Nanobody variants against an HTH iclR-type domain protein

The starting design is a 121-residue nanobody (VHH) with no reliably predicted position on its target, an HTH iclR-type domain-containing protein from Alphaproteobacteria. All structures and effects on binding described here are computed, not measured.

The target sequence, possibly one domain of the protein: MRDILRSVLLSTARSGRTLTYAELAKQLALQPPHTIHRAGLLLEDLMRDQEAKAEPQLASFVVSRARAGLPTPGFFMLMRELGLYDGPDMGTEARELVEDERARCAQWI

The starting nanobody: QLQLVESGGGLVQAGGSMRLSCAASGTIEPIDVGWHRQAPGKQRELVARILSDRIDYDDSVKGRFTISRDNTKNTVYLQMNSLKVEDTAVYYCAASFGRRVNVTVSDYTYWGQGTQVTVSS

Modelled complex:
């Protein structure tokens, strides 16, 4: 599953687009119930793996429509837990973090 | 693949100054770029690094060395002032696409070929 998730997000990053959590759950062919929550858990697993490998965070391409195109608060909580960020989960600082992380991914891939 | 090329090294008298440049083949603003050095018989050590809004220095160079970035030239600089004989080393520019707060030399995966800095008394 991690390899499939990584492949989906690499393709997303190369296209310059983003995915919602619902779209991600669908592309991963997750079966009910709780597919969006389970997609979030898979993202968290990938985030820990990428941090351990000193890689940029592909999860920055997965967004919530309700948050004007930002990842969920859970993304920012985990970024803080991993020592990758110390700011808020919305506003200018949060947008800059996400835009920078996407730019880092673009140079990495 | 990201390419890094160091320049600016050479011979300098103790107390002097020198500026090293690290030219990158791509956008470096969001990327962790570190200057490292390896003196004869010693392990490679991180000297200074810059990542977006964060700059860190090794204690041995604080107040003497300044790291900076020119995003229009995709170049990172190391300004070295008040140079000492013990600053003699090969200096390497290196990059990581991670954003760890506590980095070690092994976290850097893209390396230049190095530039020699020799400080004579």

Residues are numbered sequentially along each chain, not by an antibody scheme, and belong to the nanobody unless marked as the target's. Each mutant is made from and compared with the template, the best design so far.

1. What's the likely effect of changing Pro30 to Tyr in the binding loop CDR1 and Ser96 to Gly in CDR3? Likely no real change. Neither design has a dependable pose, so there are no contacts to compare, and the starting design remains the template.

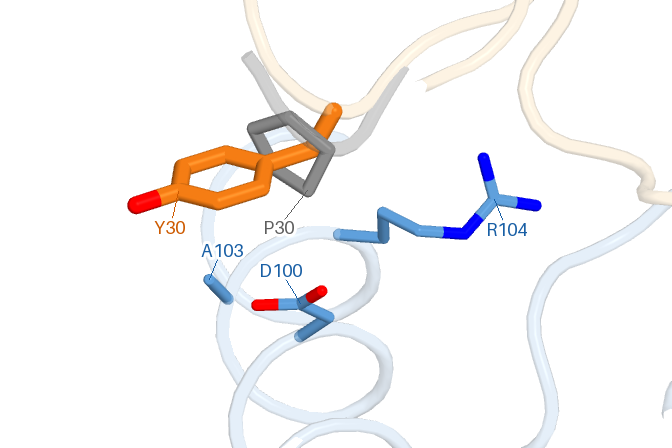
Pro30 to Tyr, with the old side chain gray, the new one orange and target Asp100, Ala103 and Arg104 blue. Only one of the repeated predictions is pictured each time, with dashes for its possible hydrogen bonds; the discussion ignores those that don't recur across predictions.

2. Is changing Ser52 to Arg in CDR2 and Arg100 to Gly in CDR3 harmful or helpful to the complex? Helpful, by prediction. The nanobody now takes a defined position, with Arg52 forming a salt bridge to target Asp100, while Gly100 makes no consistent contact. The long, positive side chain plausibly supplies an anchor that serine cannot, though this mutant does not separate the two changes. Both carry forward.

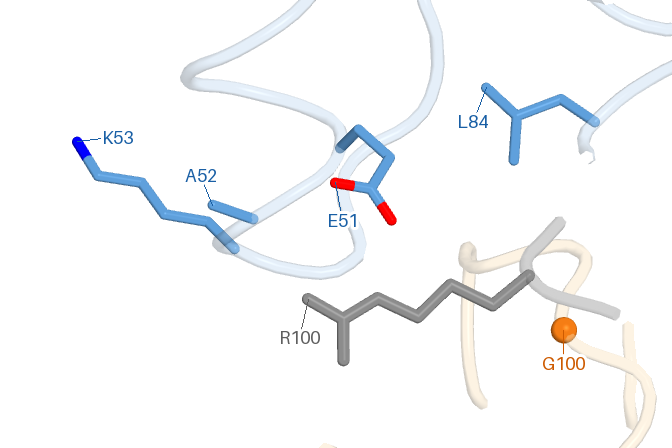
Arg100 to Gly, shown with target Glu51, Ala52, Lys53 and Leu84.

3. What is the expected affinity change for Gly26 to Leu in CDR1, with Gly98 to Asp and Arg99 to Tyr in CDR3? A large decrease. In the template, Gly26 grazes target Gln107, the Gly98 backbone hydrogen-bonds to target Ala54 and Arg104, and Arg99 forms a salt bridge with target Glu101. The mutant has no reliable pose. A side chain at 98 might obstruct the backbone's close approach, but any of the changes could be responsible, and none is kept.

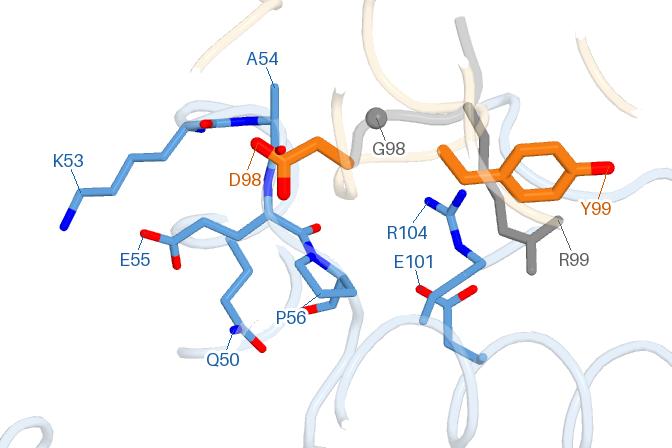
Arg99 to Tyr and Gly98 to Asp, overlaid on the template's pose near target Ala54, Glu101 and Arg104.

4. What's the likely effect of Thr27 to Met in CDR1, with Arg99 to Tyr and Tyr110 to Gly in CDR3? Likely a gain in binding. Tyr99 still rests against target Leu84 and Arg104, and replaces the salt bridge to target Glu101 with a hydrogen bond and packing. It also removes a positive charge beside target Arg104, which may relieve repulsion. Met27 brushes target Ala103 as well as Gln107, while Gly110 gives up tyrosine's packing and hydrogen bond with target Trp108. Credit cannot be divided here, and all three changes enter the template.

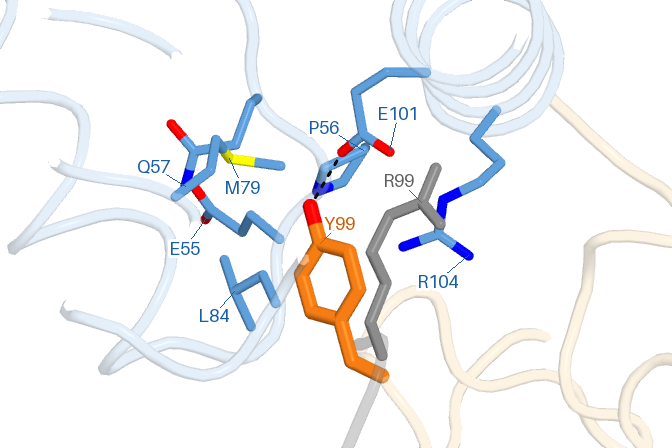
Arg99 to Tyr, shown with target Met79, Leu84, Glu101 and Arg104.

5. Are Gly26 to Ser, Gly98 to Leu and Tyr99 to Phe together harmful or helpful? They are predicted to be very harmful. The nanobody can no longer be placed with confidence. Phenylalanine lacks the hydroxyl for bonding to target Glu101, and leucine may crowd the backbone pairing between position 98 and target Ala54. Neither explanation is tested alone, and the template stands.

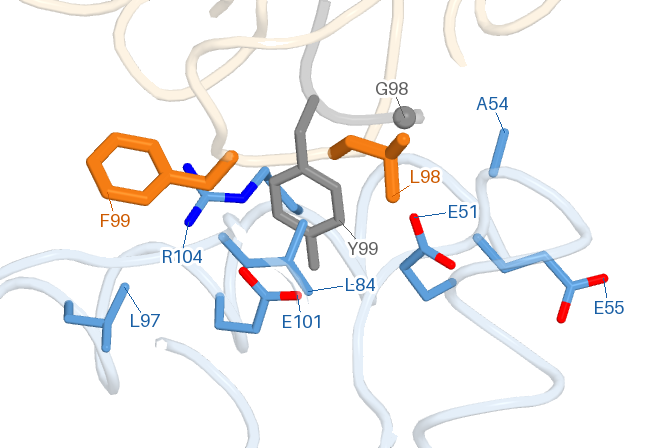
Tyr99 to Phe and Gly98 to Leu, shown with target Ala54, Leu84, Glu101 and Arg104.

6. What is the expected affinity change for returning Met27 to Thr? A large decrease, and the pose becomes uncertain. Met27 only skims target Ala103 and Gln107, and an earlier template holds its pose with threonine here, so the contacts do not explain the loss. Methionine stays.

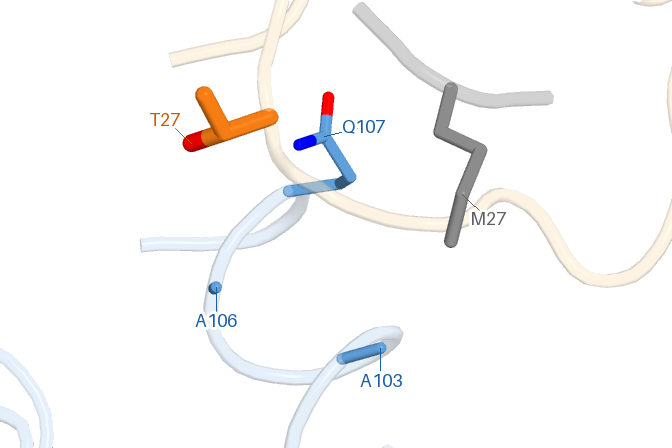
Met27 to Thr, overlaid on the template's pose near target Ala103, Ala106 and Gln107.

7. What's the likely effect of Phe97 to Tyr in CDR3? Likely a loss in binding. Either ring lies against target Pro56, Gln107 and Trp108, but target Arg104 loses its hydrogen bond to the backbone at 97 and its contact with Pro30. Accommodating the extra hydroxyl may shift the loops a little. The template keeps Phe97.

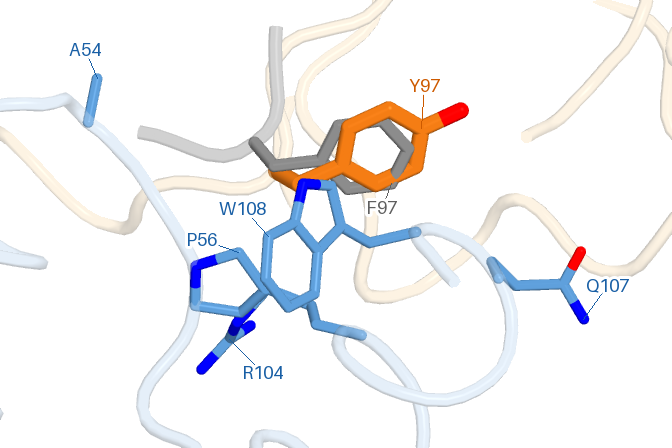
Phe97 to Tyr, shown with target Pro56, Arg104, Gln107 and Trp108.

8. Is Tyr99 to Asp harmful or helpful to the complex? Very harmful, as modelled, with no settled pose remaining. Aspartate is probably too short and polar to replace tyrosine's packing against target Leu84 and Arg104, and it would bring a negative charge near target Glu101. The change is dropped.

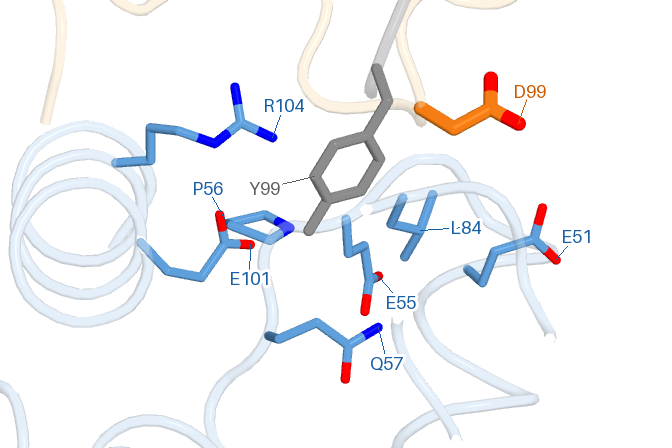
Tyr99 to Asp, overlaid on the template's pose near target Leu84, Glu101 and Arg104.

9. What is the expected affinity change for the Tyr99 to Leu mutant? An increase. Leucine keeps the packing against target Leu84 and Arg104 without bonding to target Glu101, which suggests that nonpolar fit matters more here than that hydrogen bond. Nearby, Pro30 shifts its packing from target Arg104 to target Asp100, and the Phe97 backbone loses its bond to target Arg104, so that bond also seems dispensable. Leu99 joins the template.

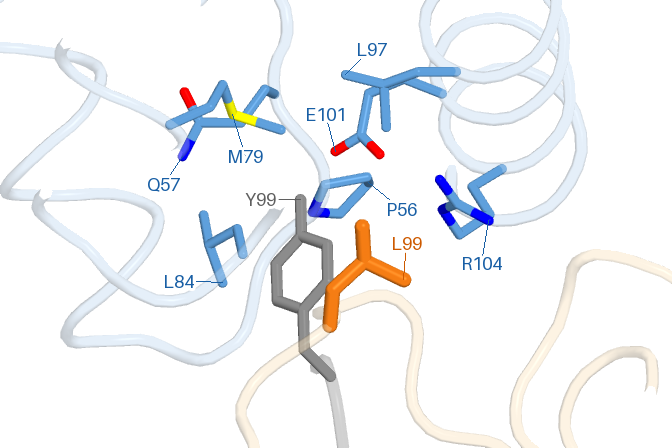
Tyr99 to Leu, shown with target Met79, Leu84, Glu101 and Arg104.

10. What's the likely effect of Pro30 to His, Arg52 to Lys and Gly100 to Leu? Likely a large loss in binding. His30 adds a hydrogen bond to target Asp100, Ile31 gains contact with target Arg104, and Leu100 brushes target Glu51 and Ala54. Lys52, however, hardly reaches target Asp100, and the salt bridge is gone. Arginine's reach and forked tip may matter beyond its charge, although the other changes could share the blame. None is kept.

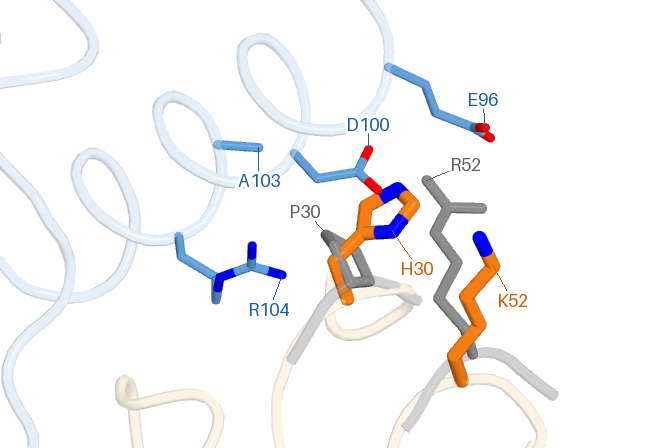
Pro30 to His and Arg52 to Lys, shown with target Glu96, Asp100, Ala103 and Arg104.

11. Is changing Pro30 to Tyr and Ile31 to Asn harmful or helpful? Very harmful, the prediction says, and it leaves no trustworthy pose. In the template, Pro30 rests on target Asp100 and bonds through its backbone to target Arg104, while Ile31 lies against target Gln107. Losing both proline's rigidity and isoleucine's nonpolar bulk may unsettle CDR1. The template is unchanged.

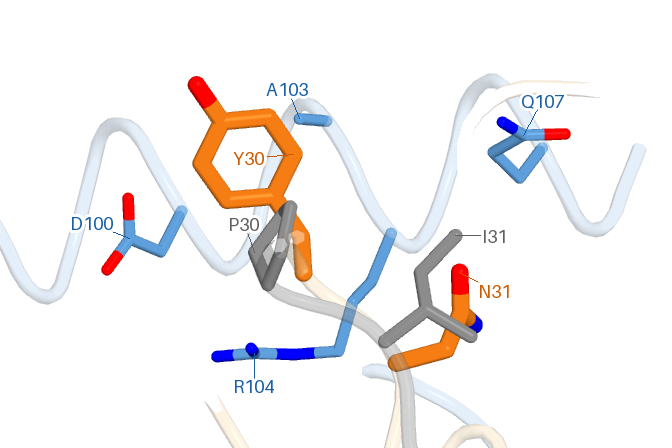
Pro30 to Tyr and Ile31 to Asn, shown with target Asp100, Arg104 and Gln107.

12. What is the expected affinity change for Gly26 to Arg, Arg52 to Ser and Phe97 to Tyr? A large decrease, with no clear placement on the target. Serine cannot make the salt bridge to target Asp100, and Tyr97 is already unfavorable alone. Both probably contribute, while the role of Arg26 is unknown. All three are discarded.

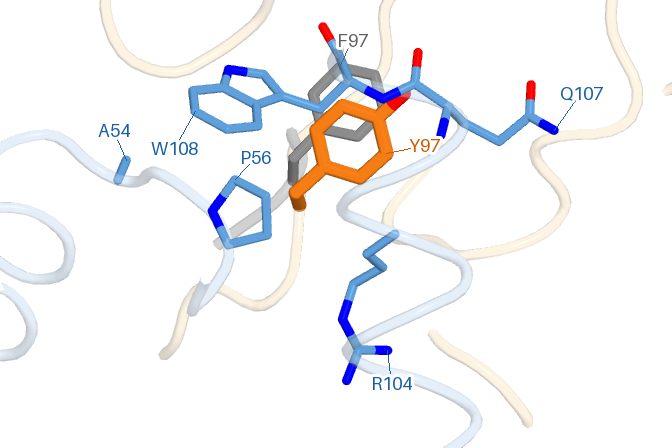
Phe97 to Tyr, overlaid on the template's pose near target Pro56, Gln107 and Trp108.

13. What's the likely effect of Phe97 to Asn and Asp107 to Leu, both in CDR3? Likely a large loss in binding, and the pose is left undefined. A small polar amide is presumably a poor substitute for a ring lying against target Pro56 and Trp108. Replacing Asp107, which contacts target Ala54, may add to the cost. The template stands.

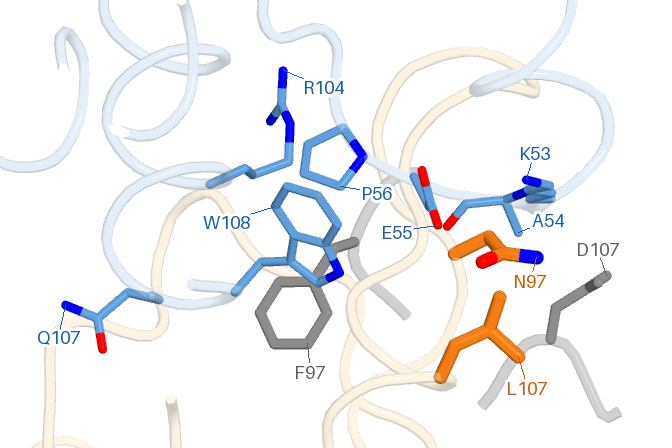
Phe97 to Asn and Asp107 to Leu, overlaid on the template's pose near target Ala54, Pro56 and Trp108.

14. Are Arg52 to Gln and Leu99 to Ile together harmful or helpful? They are computed to be very harmful, and no dependable pose emerges. Neutral glutamine cannot form a salt bridge with target Asp100. Isoleucine branches closer to the backbone than leucine and may fit differently against target Leu84 and Arg104. The effects cannot be separated, and neither change is kept.

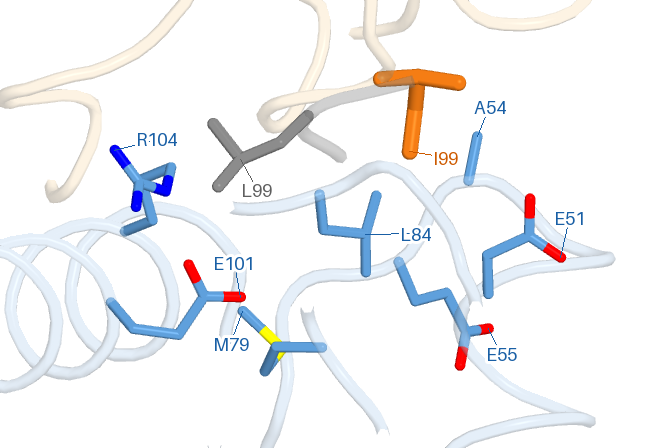
Leu99 to Ile, overlaid on the template's pose near target Met79, Leu84 and Arg104.

15. What is the expected affinity change for Met27 to His and Phe97 to Ile? A large decrease, with the nanobody's position unresolved. Isoleucine is nonpolar but lacks the flat face that Phe97 offers to target Pro56, Gln107 and Trp108. Position 27 is also sensitive despite its faint contacts, so either change could be the cause. The template keeps its residues.

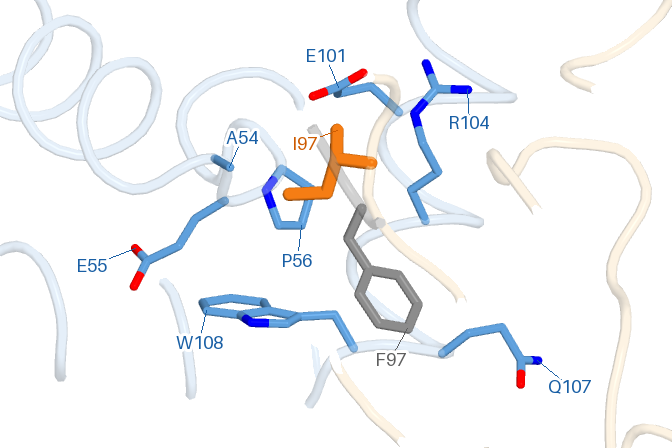
Phe97 to Ile, overlaid on the template's pose near target Pro56, Gln107 and Trp108.

16. What's the likely effect of Gly100 to Arg? Likely a large gain in binding. Where glycine merely grazes target Leu84, arginine forms a salt bridge with target Glu51, hydrogen-bonds to that residue's backbone and lies against target Ala54. Ile31 also gains contact with target Arg104, and Val101 with target Gly83. A second charged anchor plausibly steadies the whole interface. Because this restores the starting residue, it suggests that the gain in mutant 2 comes from Arg52. Arg100 enters the template.

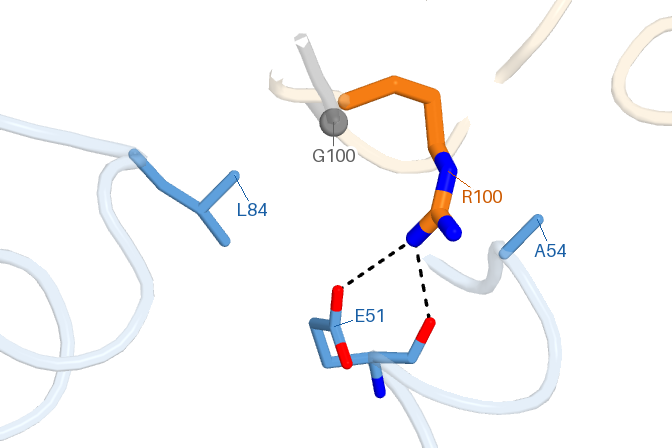
Gly100 to Arg, shown with target Glu51, Ala54 and Leu84.

17. Is Arg100 to Phe harmful or helpful to the complex? Very harmful, by prediction, with no reliable pose. Phenylalanine is large, but its ring can supply neither the salt bridge nor the hydrogen bond to target Glu51, so bulk alone seems not to serve here. Arginine stays.

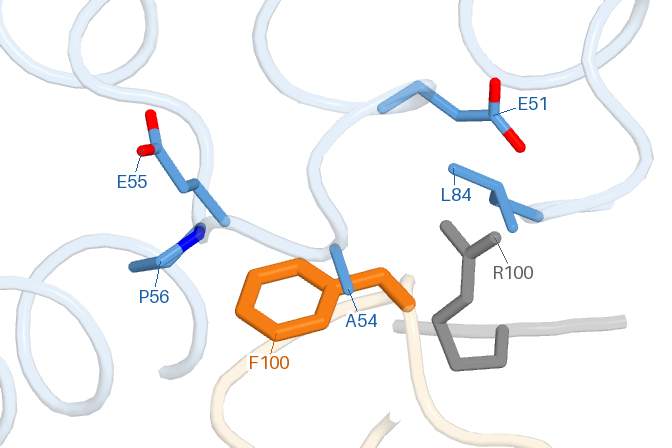
Arg100 to Phe, overlaid on the template's pose near target Glu51, Ala54 and Leu84.

18. What is the expected affinity change for the Phe97 to Pro mutant? A large decrease, and the placement becomes uncertain. Proline removes the aromatic surface that meets target Pro56, Gln107 and Trp108. It also constrains the backbone, which may disturb the neighboring bond from Gly98 to target Ala54. The change is not kept.

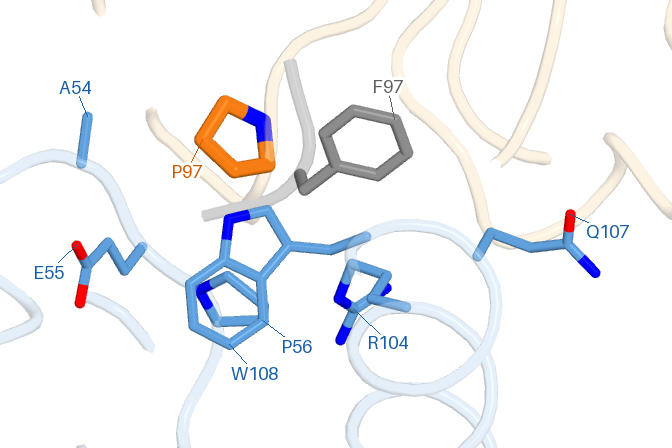
Phe97 to Pro, overlaid on the template's pose near target Ala54, Pro56, Gln107 and Trp108.

The best design overall is mutant 16, which has a confidently modelled interface and far better predicted binding than the start. Its net changes are Thr27 to Met, Ser52 to Arg, Arg99 to Leu and Tyr110 to Gly.

Its sequence: QLQLVESGGGLVQAGGSMRLSCAASGMIEPIDVGWHRQAPGKQRELVARILRDRIDYDDSVKGRFTISRDNTKNTVYLQMNSLKVEDTAVYYCAASFGLRVNVTVSDYTGWGQGTQVTVSS

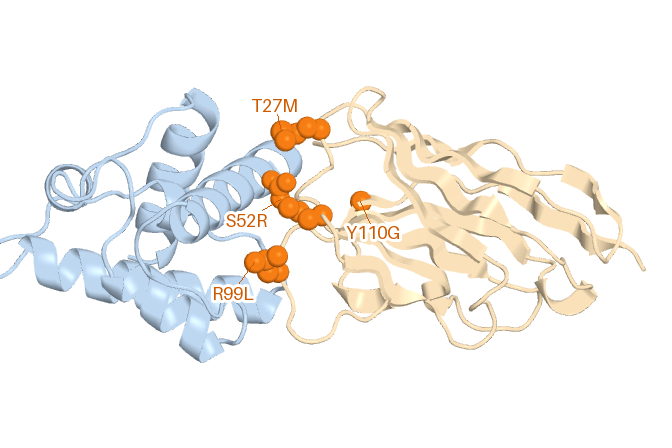
The whole final complex, with the target pale blue, the nanobody pale orange and the side chains that differ from the start as orange spheres.

Against this target, the predictions favor a nonpolar stretch of CDR3 supported by two arginines, Arg52 paired with target Asp100 and Arg100 with target Glu51. In that stretch they favor phenylalanine at 97 against target Pro56, Gln107 and Trp108, and leucine at 99 against target Leu84 and Arg104. Glycine at 98 appears to suit the backbone pairing with target Ala54, though it is never varied alone. Pro30 and Ile31 add packing along the target helix from Asp100 to Gln107, while framework residues Gln1 and Leu2 bond to the target backbone at Trp108 and Gln107. Methionine is favored at 27 for reasons the contacts leave open.

The predictions argue against tyrosine or proline at 97, aspartate at 99, and glycine or phenylalanine at 100. Less directly, through mutants with several changes, they also discourage adding a side chain at 98 or replacing Arg52, even with lysine.